# Side-chain swaps in a nanobody against a DUF2249 domain-containing protein

Target, a DUF2249 domain-containing protein from Betaproteobacteria (possibly one domain of it): MTGAGAPGARTWNADDGLHVDVRGLQAPQPLVLILQMVHEVGPHGVLIVHHDRDPLLLYPELVQIGWWAERIPGEPGEVRLRLAAAP

Starting nanobody, numbered sequentially along the chain: QVQLQESGGGSVQAGGSLKLSCAASGRTSSIIPMGWFRQAPGQDREFVATIFRAGSTEYADSVKGRFTISRDNAKNTGYLQMNSLKPEDTAVYYCAAAVPRREVSPNLFNYWGQGTQVTVSS

All structures and effects on binding here are a model's predictions, presumably sensible estimates, and none was measured.

## S30->T

The S30->T mutant outperformed the starting design in silico and became the running best. Neither serine nor threonine at this CDR1 position kept a steady contact with the target, so the contacts did not explain the gain. Threonine's extra methyl may have restricted the loop in a helpful way.

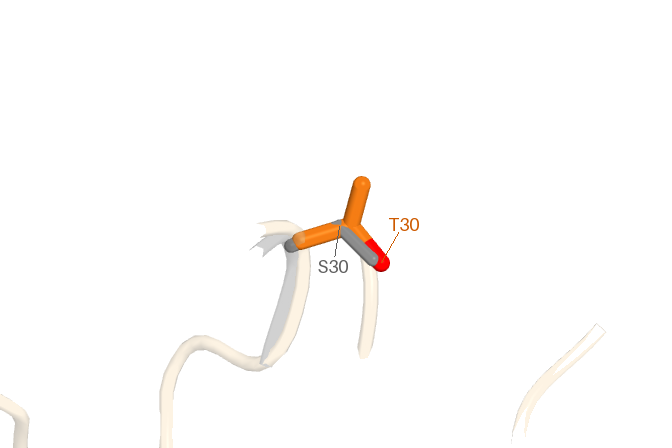
The S30->T swap, with no target residue near enough to draw; close-ups show the old side chain in gray, the new one in orange and target residues in blue. The close-ups each come from a single predicted structure, whose polar contacts are dashed; the text goes by what most predictions agree on, which may be fewer bonds.

## R53->L

Swapping R53->L in CDR2 gave a mutant that was inferior by the score. The binder's residue 53 hydrogen-bonded to target E61 through its backbone either way, and leucine added a contact with target Q64. That evidently was not enough. Arginine's positive charge may have suited the neighborhood of acidic E61, although no salt bridge appeared.

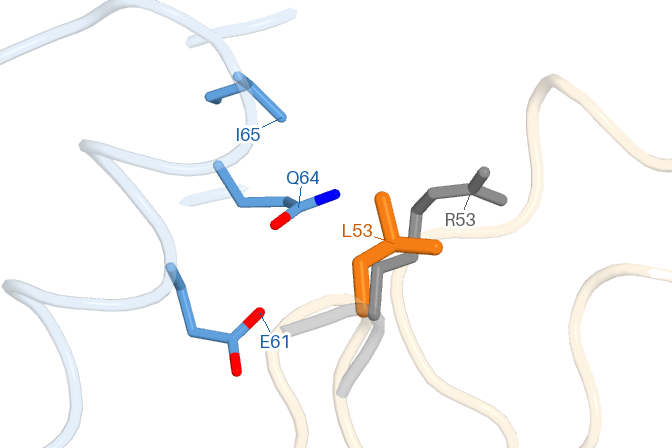
R53->L beside target E61, Q64 and I65.

## E58->F

With E58->F, also in CDR2, the design came out far behind in the prediction. The glutamate had rested against target A27, P28 and L57. Phenylalanine kept those contacts and reached target L31, while binder F52 picked up P28.

A ring looked like a natural match for this nonpolar patch, but contacts disappeared elsewhere: binder A54 with target Q64, binder S56 with target E61, and binder V104 with target M37. The bulkier side chain probably disturbed how the rest of the nanobody sat.

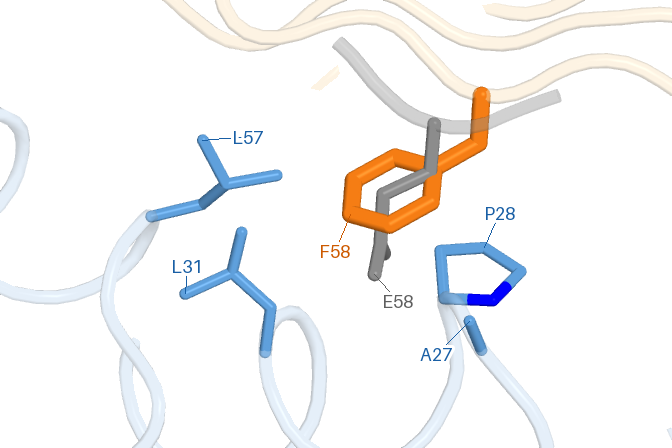
E58->F among target A27, P28, L31 and L57.

## G55->N and L108->F

The double mutant G55->N, L108->F underperformed the running best in silico. In CDR2, asparagine preserved glycine's backbone hydrogen bond to target E61. In CDR3, phenylalanine met target Q29, V32 and L33 just as leucine had, and the backbone still bonded to Q36. The unchanged contacts offered no explanation, and neither swap could be singled out.

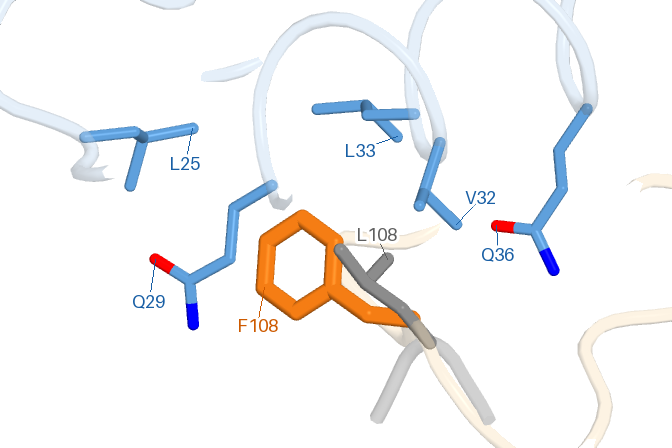
L108->F with target L25, Q29, V32, L33 and Q36.

## R53->L, E58->F and F109->N

Combining R53->L, E58->F and F109->N left the design far inferior by the score. L53 kept the backbone bond to target E61, and F58 again reached L31. In CDR3, F109 had covered target P28 and V32, whereas asparagine gave up both for a hydrogen bond to Q36.

Binder L108 also lost target Q29 and L33, while framework F37 picked up target M1. Uncovering a nonpolar surface was plausibly costly, but the other two swaps had each done harm alone, so the share due to F109->N was unclear.

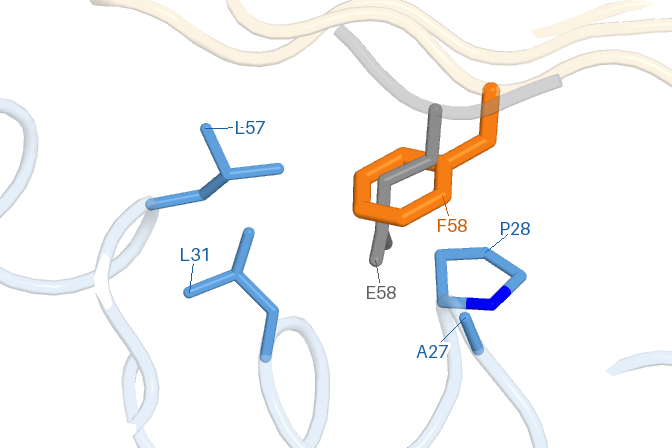
E58->F in the triple mutant, next to target A27, P28, L31 and L57.

## I32->V

The CDR1 swap I32->V underperformed by a wide margin in silico. Isoleucine had spanned L35, Q36 and H39 on a target helix. Valine, one carbon shorter, reached only L35, and the backbone hydrogen bond from binder V99 to target Q36 vanished too. Isoleucine's reach along the helix seemed to matter both for its own contacts and for seating CDR3.

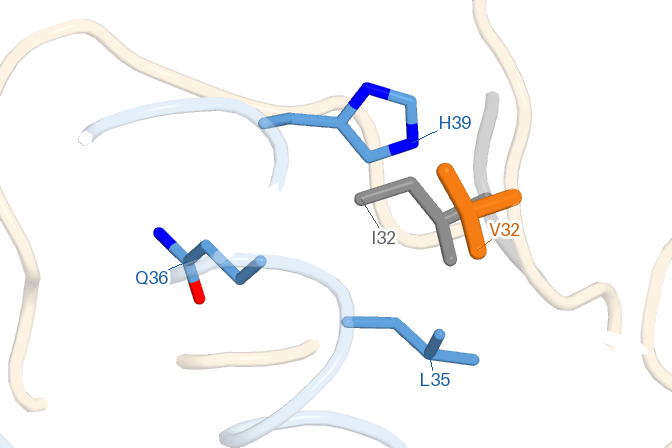
I32->V facing target L35, Q36 and H39.

## S56->K and V99->R

The mutant carrying S56->K and V99->R fell far behind in the prediction, and the model could not place it reliably on the target. In CDR2, S56 had nestled against target L57 and E61, hydrogen-bonding to the backbone of the former and to the latter as well. In CDR3, V99 had offered its backbone to target Q36. Long, charged side chains may not have fitted where the loops approached so closely, though either swap could have been responsible.

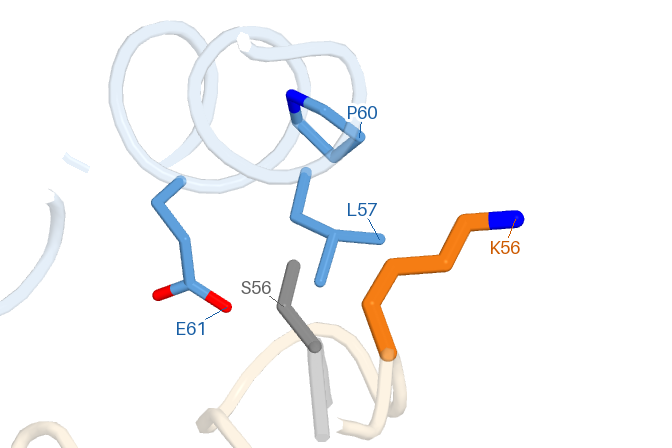
S56->K near target L57, P60 and E61.

## A98->T

A98->T in CDR3 finished about level with the running best by the score and was not kept. Alanine had only grazed target V32 and Q36. Threonine made firmer contact with V32, but the backbones of binder V99 and L108 both lost their hydrogen bonds to Q36. The gain and the losses may have roughly canceled.

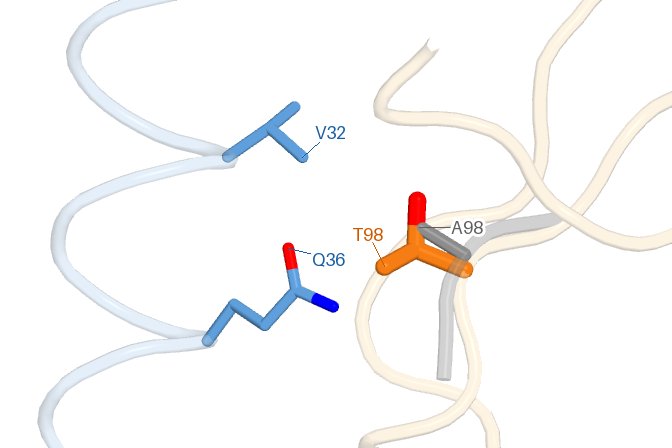
A98->T alongside target V32 and Q36.

## R101->K

The conservative CDR3 swap R101->K came out behind in the prediction. Arginine had made a backbone hydrogen bond to target E40, while lysine merely brushed Q36 and E40. Neighboring binder R102 gained a salt bridge to E40, without rescuing the mutant. Since the charge was unchanged, the loss may have reflected arginine's shape or its influence on the loop.

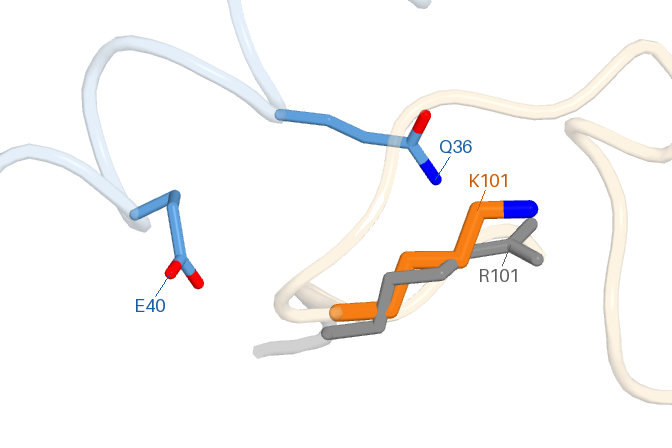
R101->K with target Q36 and E40.

## E58->F, A98->T and F109->N

Together, E58->F, A98->T and F109->N were heavily inferior by the score. No trustworthy binding arrangement emerged, so there were no new contacts to read. The mutant had put bulk beside target P28 and L57, enlarged the residue near V32, and removed the ring covering P28 and V32. E58->F had been very damaging alone, so the other swaps were not needed to account for a poor result.

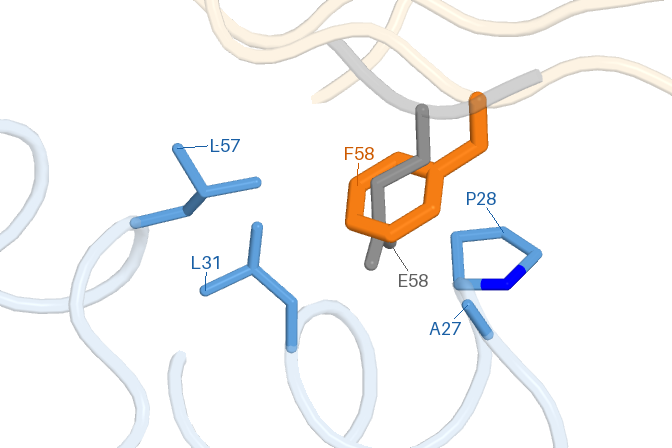
E58->F in this mutant, with target A27, P28, L31 and L57.

## S56->T and E58->Y

The CDR2 pair S56->T and E58->Y badly underperformed in silico. Threonine retained the hydrogen bonds to target E61 and added contact with L31, but lost serine's bond to the L57 backbone. Tyrosine, like phenylalanine before it, extended the contacts of position 58 to L31.

Meanwhile, binder A54 lost target Q64, binder L108 lost L33, and binder F109 lost P28. The resemblance to E58->F suggested that an aromatic ring was again unsettling the interface, though threonine may have contributed.

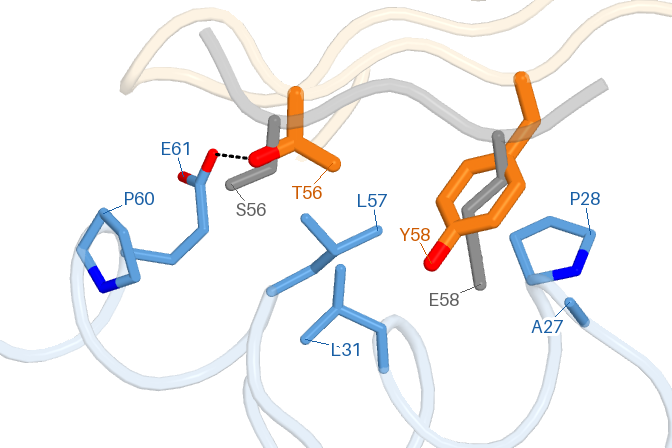
S56->T and E58->Y amid target A27, P28, L31, L57, P60 and E61.

## V99->G, E103->R and L108->P

The CDR3 mutant V99->G, E103->R, L108->P came out ahead in the prediction and became the running best, with T30 retained. G99 kept valine's backbone bond to target Q36. P108 preserved leucine's contacts with target Q29, V32 and L33, along with the backbone bond to Q36. E103 had been at the fringe of target E40, while R103 had no steady partner, and binder V104 lost target M37.

No new contact explained the gain. Proline may have stiffened the loop, glycine may have eased a turn, or removing E103 may have relieved repulsion from E40. No swap was tested separately.

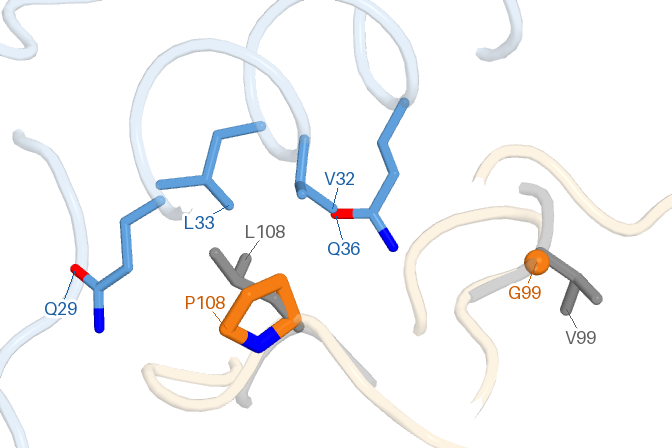
L108->P and V99->G against target Q29, V32, L33 and Q36.

## G55->T, A98->V and G99->W

Adding G55->T, A98->V and G99->W put the design far behind the new running best in the prediction, with no dependable placement on the target. G55 and G99 had bonded through their backbones to target E61 and Q36, respectively, and A98 had lightly touched V32 and Q36. Every swap added bulk close to the target, so crowding was a reasonable guess.

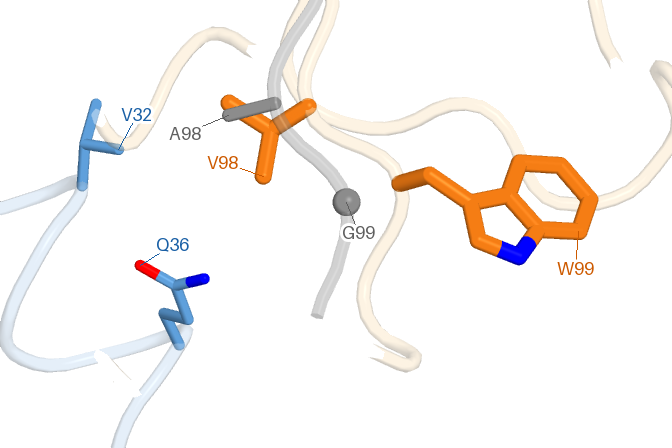
A98->V and G99->W by target V32 and Q36.

## S56->G and R103->A

The mutant with S56->G and R103->A was superior by the score, and both swaps were carried forward into the running best. Glycine gave up serine's hydrogen bonds and only skimmed target L57 and E61. Also lost were binder G55's backbone bond to E61, binder A54's contact with Q64 and binder E58's with P28. Position 103 had no steady contact before or after.

CDR3, however, engaged more: R101 formed a backbone bond to target Q36, while R102 lay against target L33 and made a salt bridge with E40. Loosening CDR2 may have let CDR3 settle, or removing R103 may have freed its positively charged neighbors.

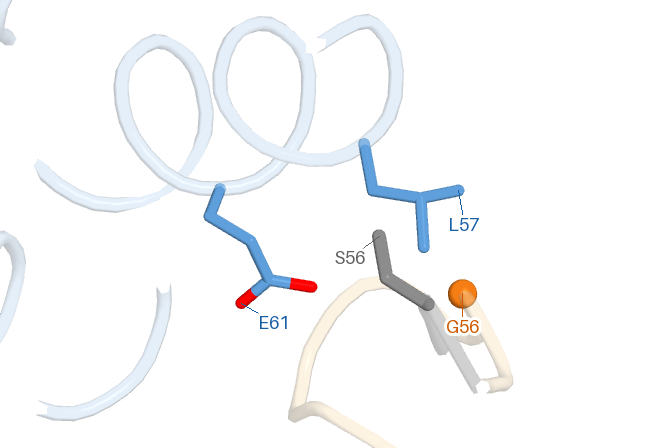
S56->G next to target L57 and E61.

## R53->L on the G56 background

Here R53->L underperformed in silico once more. The backbone bond to target E61 survived, and binder P108 made contact with target L33, but binder E58 lost target A27. A repeat loss in a different background supported a role for the arginine side chain, perhaps an electrostatic one.

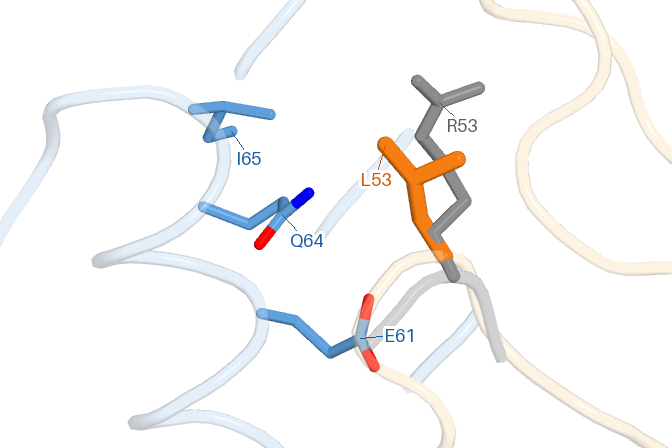
R53->L on the G56 background, with target E61, Q64 and I65.

## R53->L and E58->F

Pairing R53->L with E58->F gave a mutant inferior to the running best by the score. L53 kept its bond to target E61 and touched Q64. F58 added target P28 and L31 to the glutamate's A27 and L57, and binder F52 gained P28, but framework F47 lost A27.

The drop was milder than in earlier mutants with F58, possibly because G56 left more room. Even so, the extra nonpolar contact did not offset the cost of R53->L.

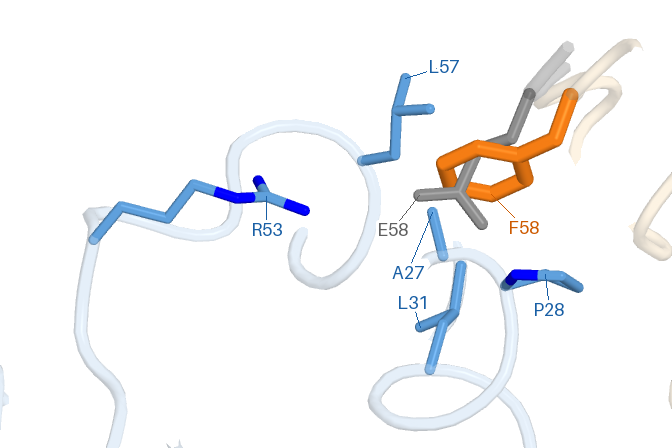
E58->F surrounded by the target's A27, P28, L31, R53 and L57.

## R53->L and P108->V

With R53->L and P108->V, the nanobody landed far behind in the prediction. L53 held its backbone bond to target E61. Valine kept proline's contact with target V32 and made a backbone bond to Q36, but lost Q29.

The nanobody also shifted on the target. Binder F47 lost A27, P100 lost H39, and R101 exchanged its backbone bond to Q36 for nonbonded contact with L33 and Q36. Because R53->L alone had cost less, P108->V probably added to the damage, perhaps by removing proline's constraint on the loop.

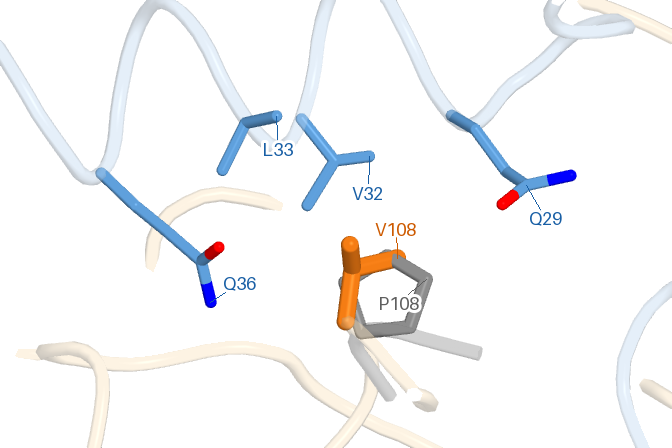
P108->V opposite target Q29, V32, L33 and Q36.

## A98->T on the G99, P108 background

This time A98->T underperformed sharply in silico. Threonine only grazed target V32 and lost alanine's light touch on Q36. Binder A54 regained target Q64, but binder R102 lost L33. These small changes did not fully explain the size of the drop. Since the same swap had been neutral earlier, the remodeled CDR3 may have been less tolerant of a branched side chain.

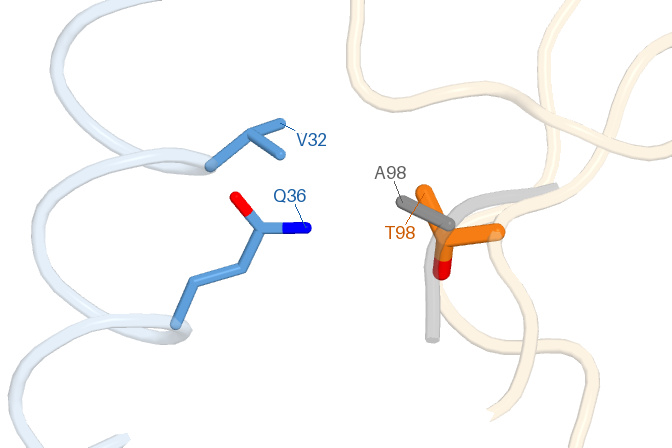
A98->T on the G99, P108 background, with target V32 and Q36.

## The overall best design and what the target favored

The overall best design carried S30->T, S56->G, V99->G, E103->A (by way of arginine) and L108->P. It came out far ahead of the start in the prediction, with a confidently modeled interface.

Final sequence: QVQLQESGGGSVQAGGSLKLSCAASGRTSTIIPMGWFRQAPGQDREFVATIFRAGGTEYADSVKGRFTISRDNAKNTGYLQMNSLKPEDTAVYYCAAAGPRRAVSPNPFNYWGQGTQVTVSS

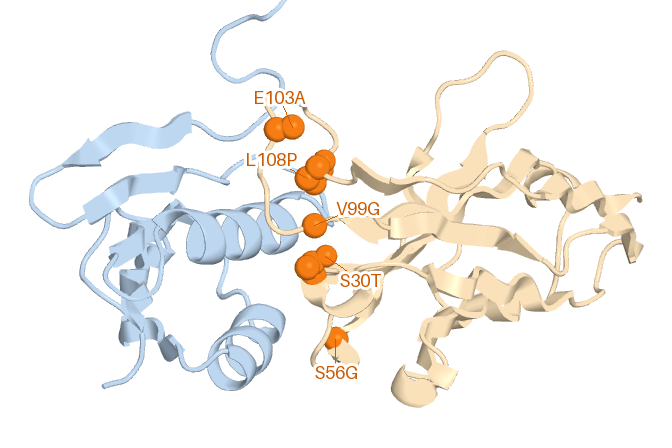
The final complex, with the target in pale blue, the binder in pale orange and the side chains that differ from the start as orange spheres.

The predictions favored nonpolar cover for the target's A27 to H39 stretch. Binder I32 spanned L35, Q36 and H39, and needed isoleucine's length. Binder F109 covered P28 and V32, with P108 beside it against Q29 and V32. P33, F47, T50, F52 and P100 completed this surface but were never varied.

The target's polar residues were met largely by backbone: binder R53 and A54 bonded to E61, and G99 and R101 to Q36. Binder R102 supplied a salt bridge to E40. Arginine was preferred over leucine at 53 and over lysine at 101, and glutamate over an aromatic ring at 58. The best design had small residues at 55, 56, 98, 99 and 103, although only 98 was tested alone.

The predictions argued against shortening I32, putting a ring at 58 or enlarging A98 in the final loop. On evidence from combined swaps only, they also disfavored replacing P108 with valine, making 109 polar, or crowding 56 and 99 with long side chains. An added local contact was a poor guide to predicted binding when it came at the expense of contacts elsewhere.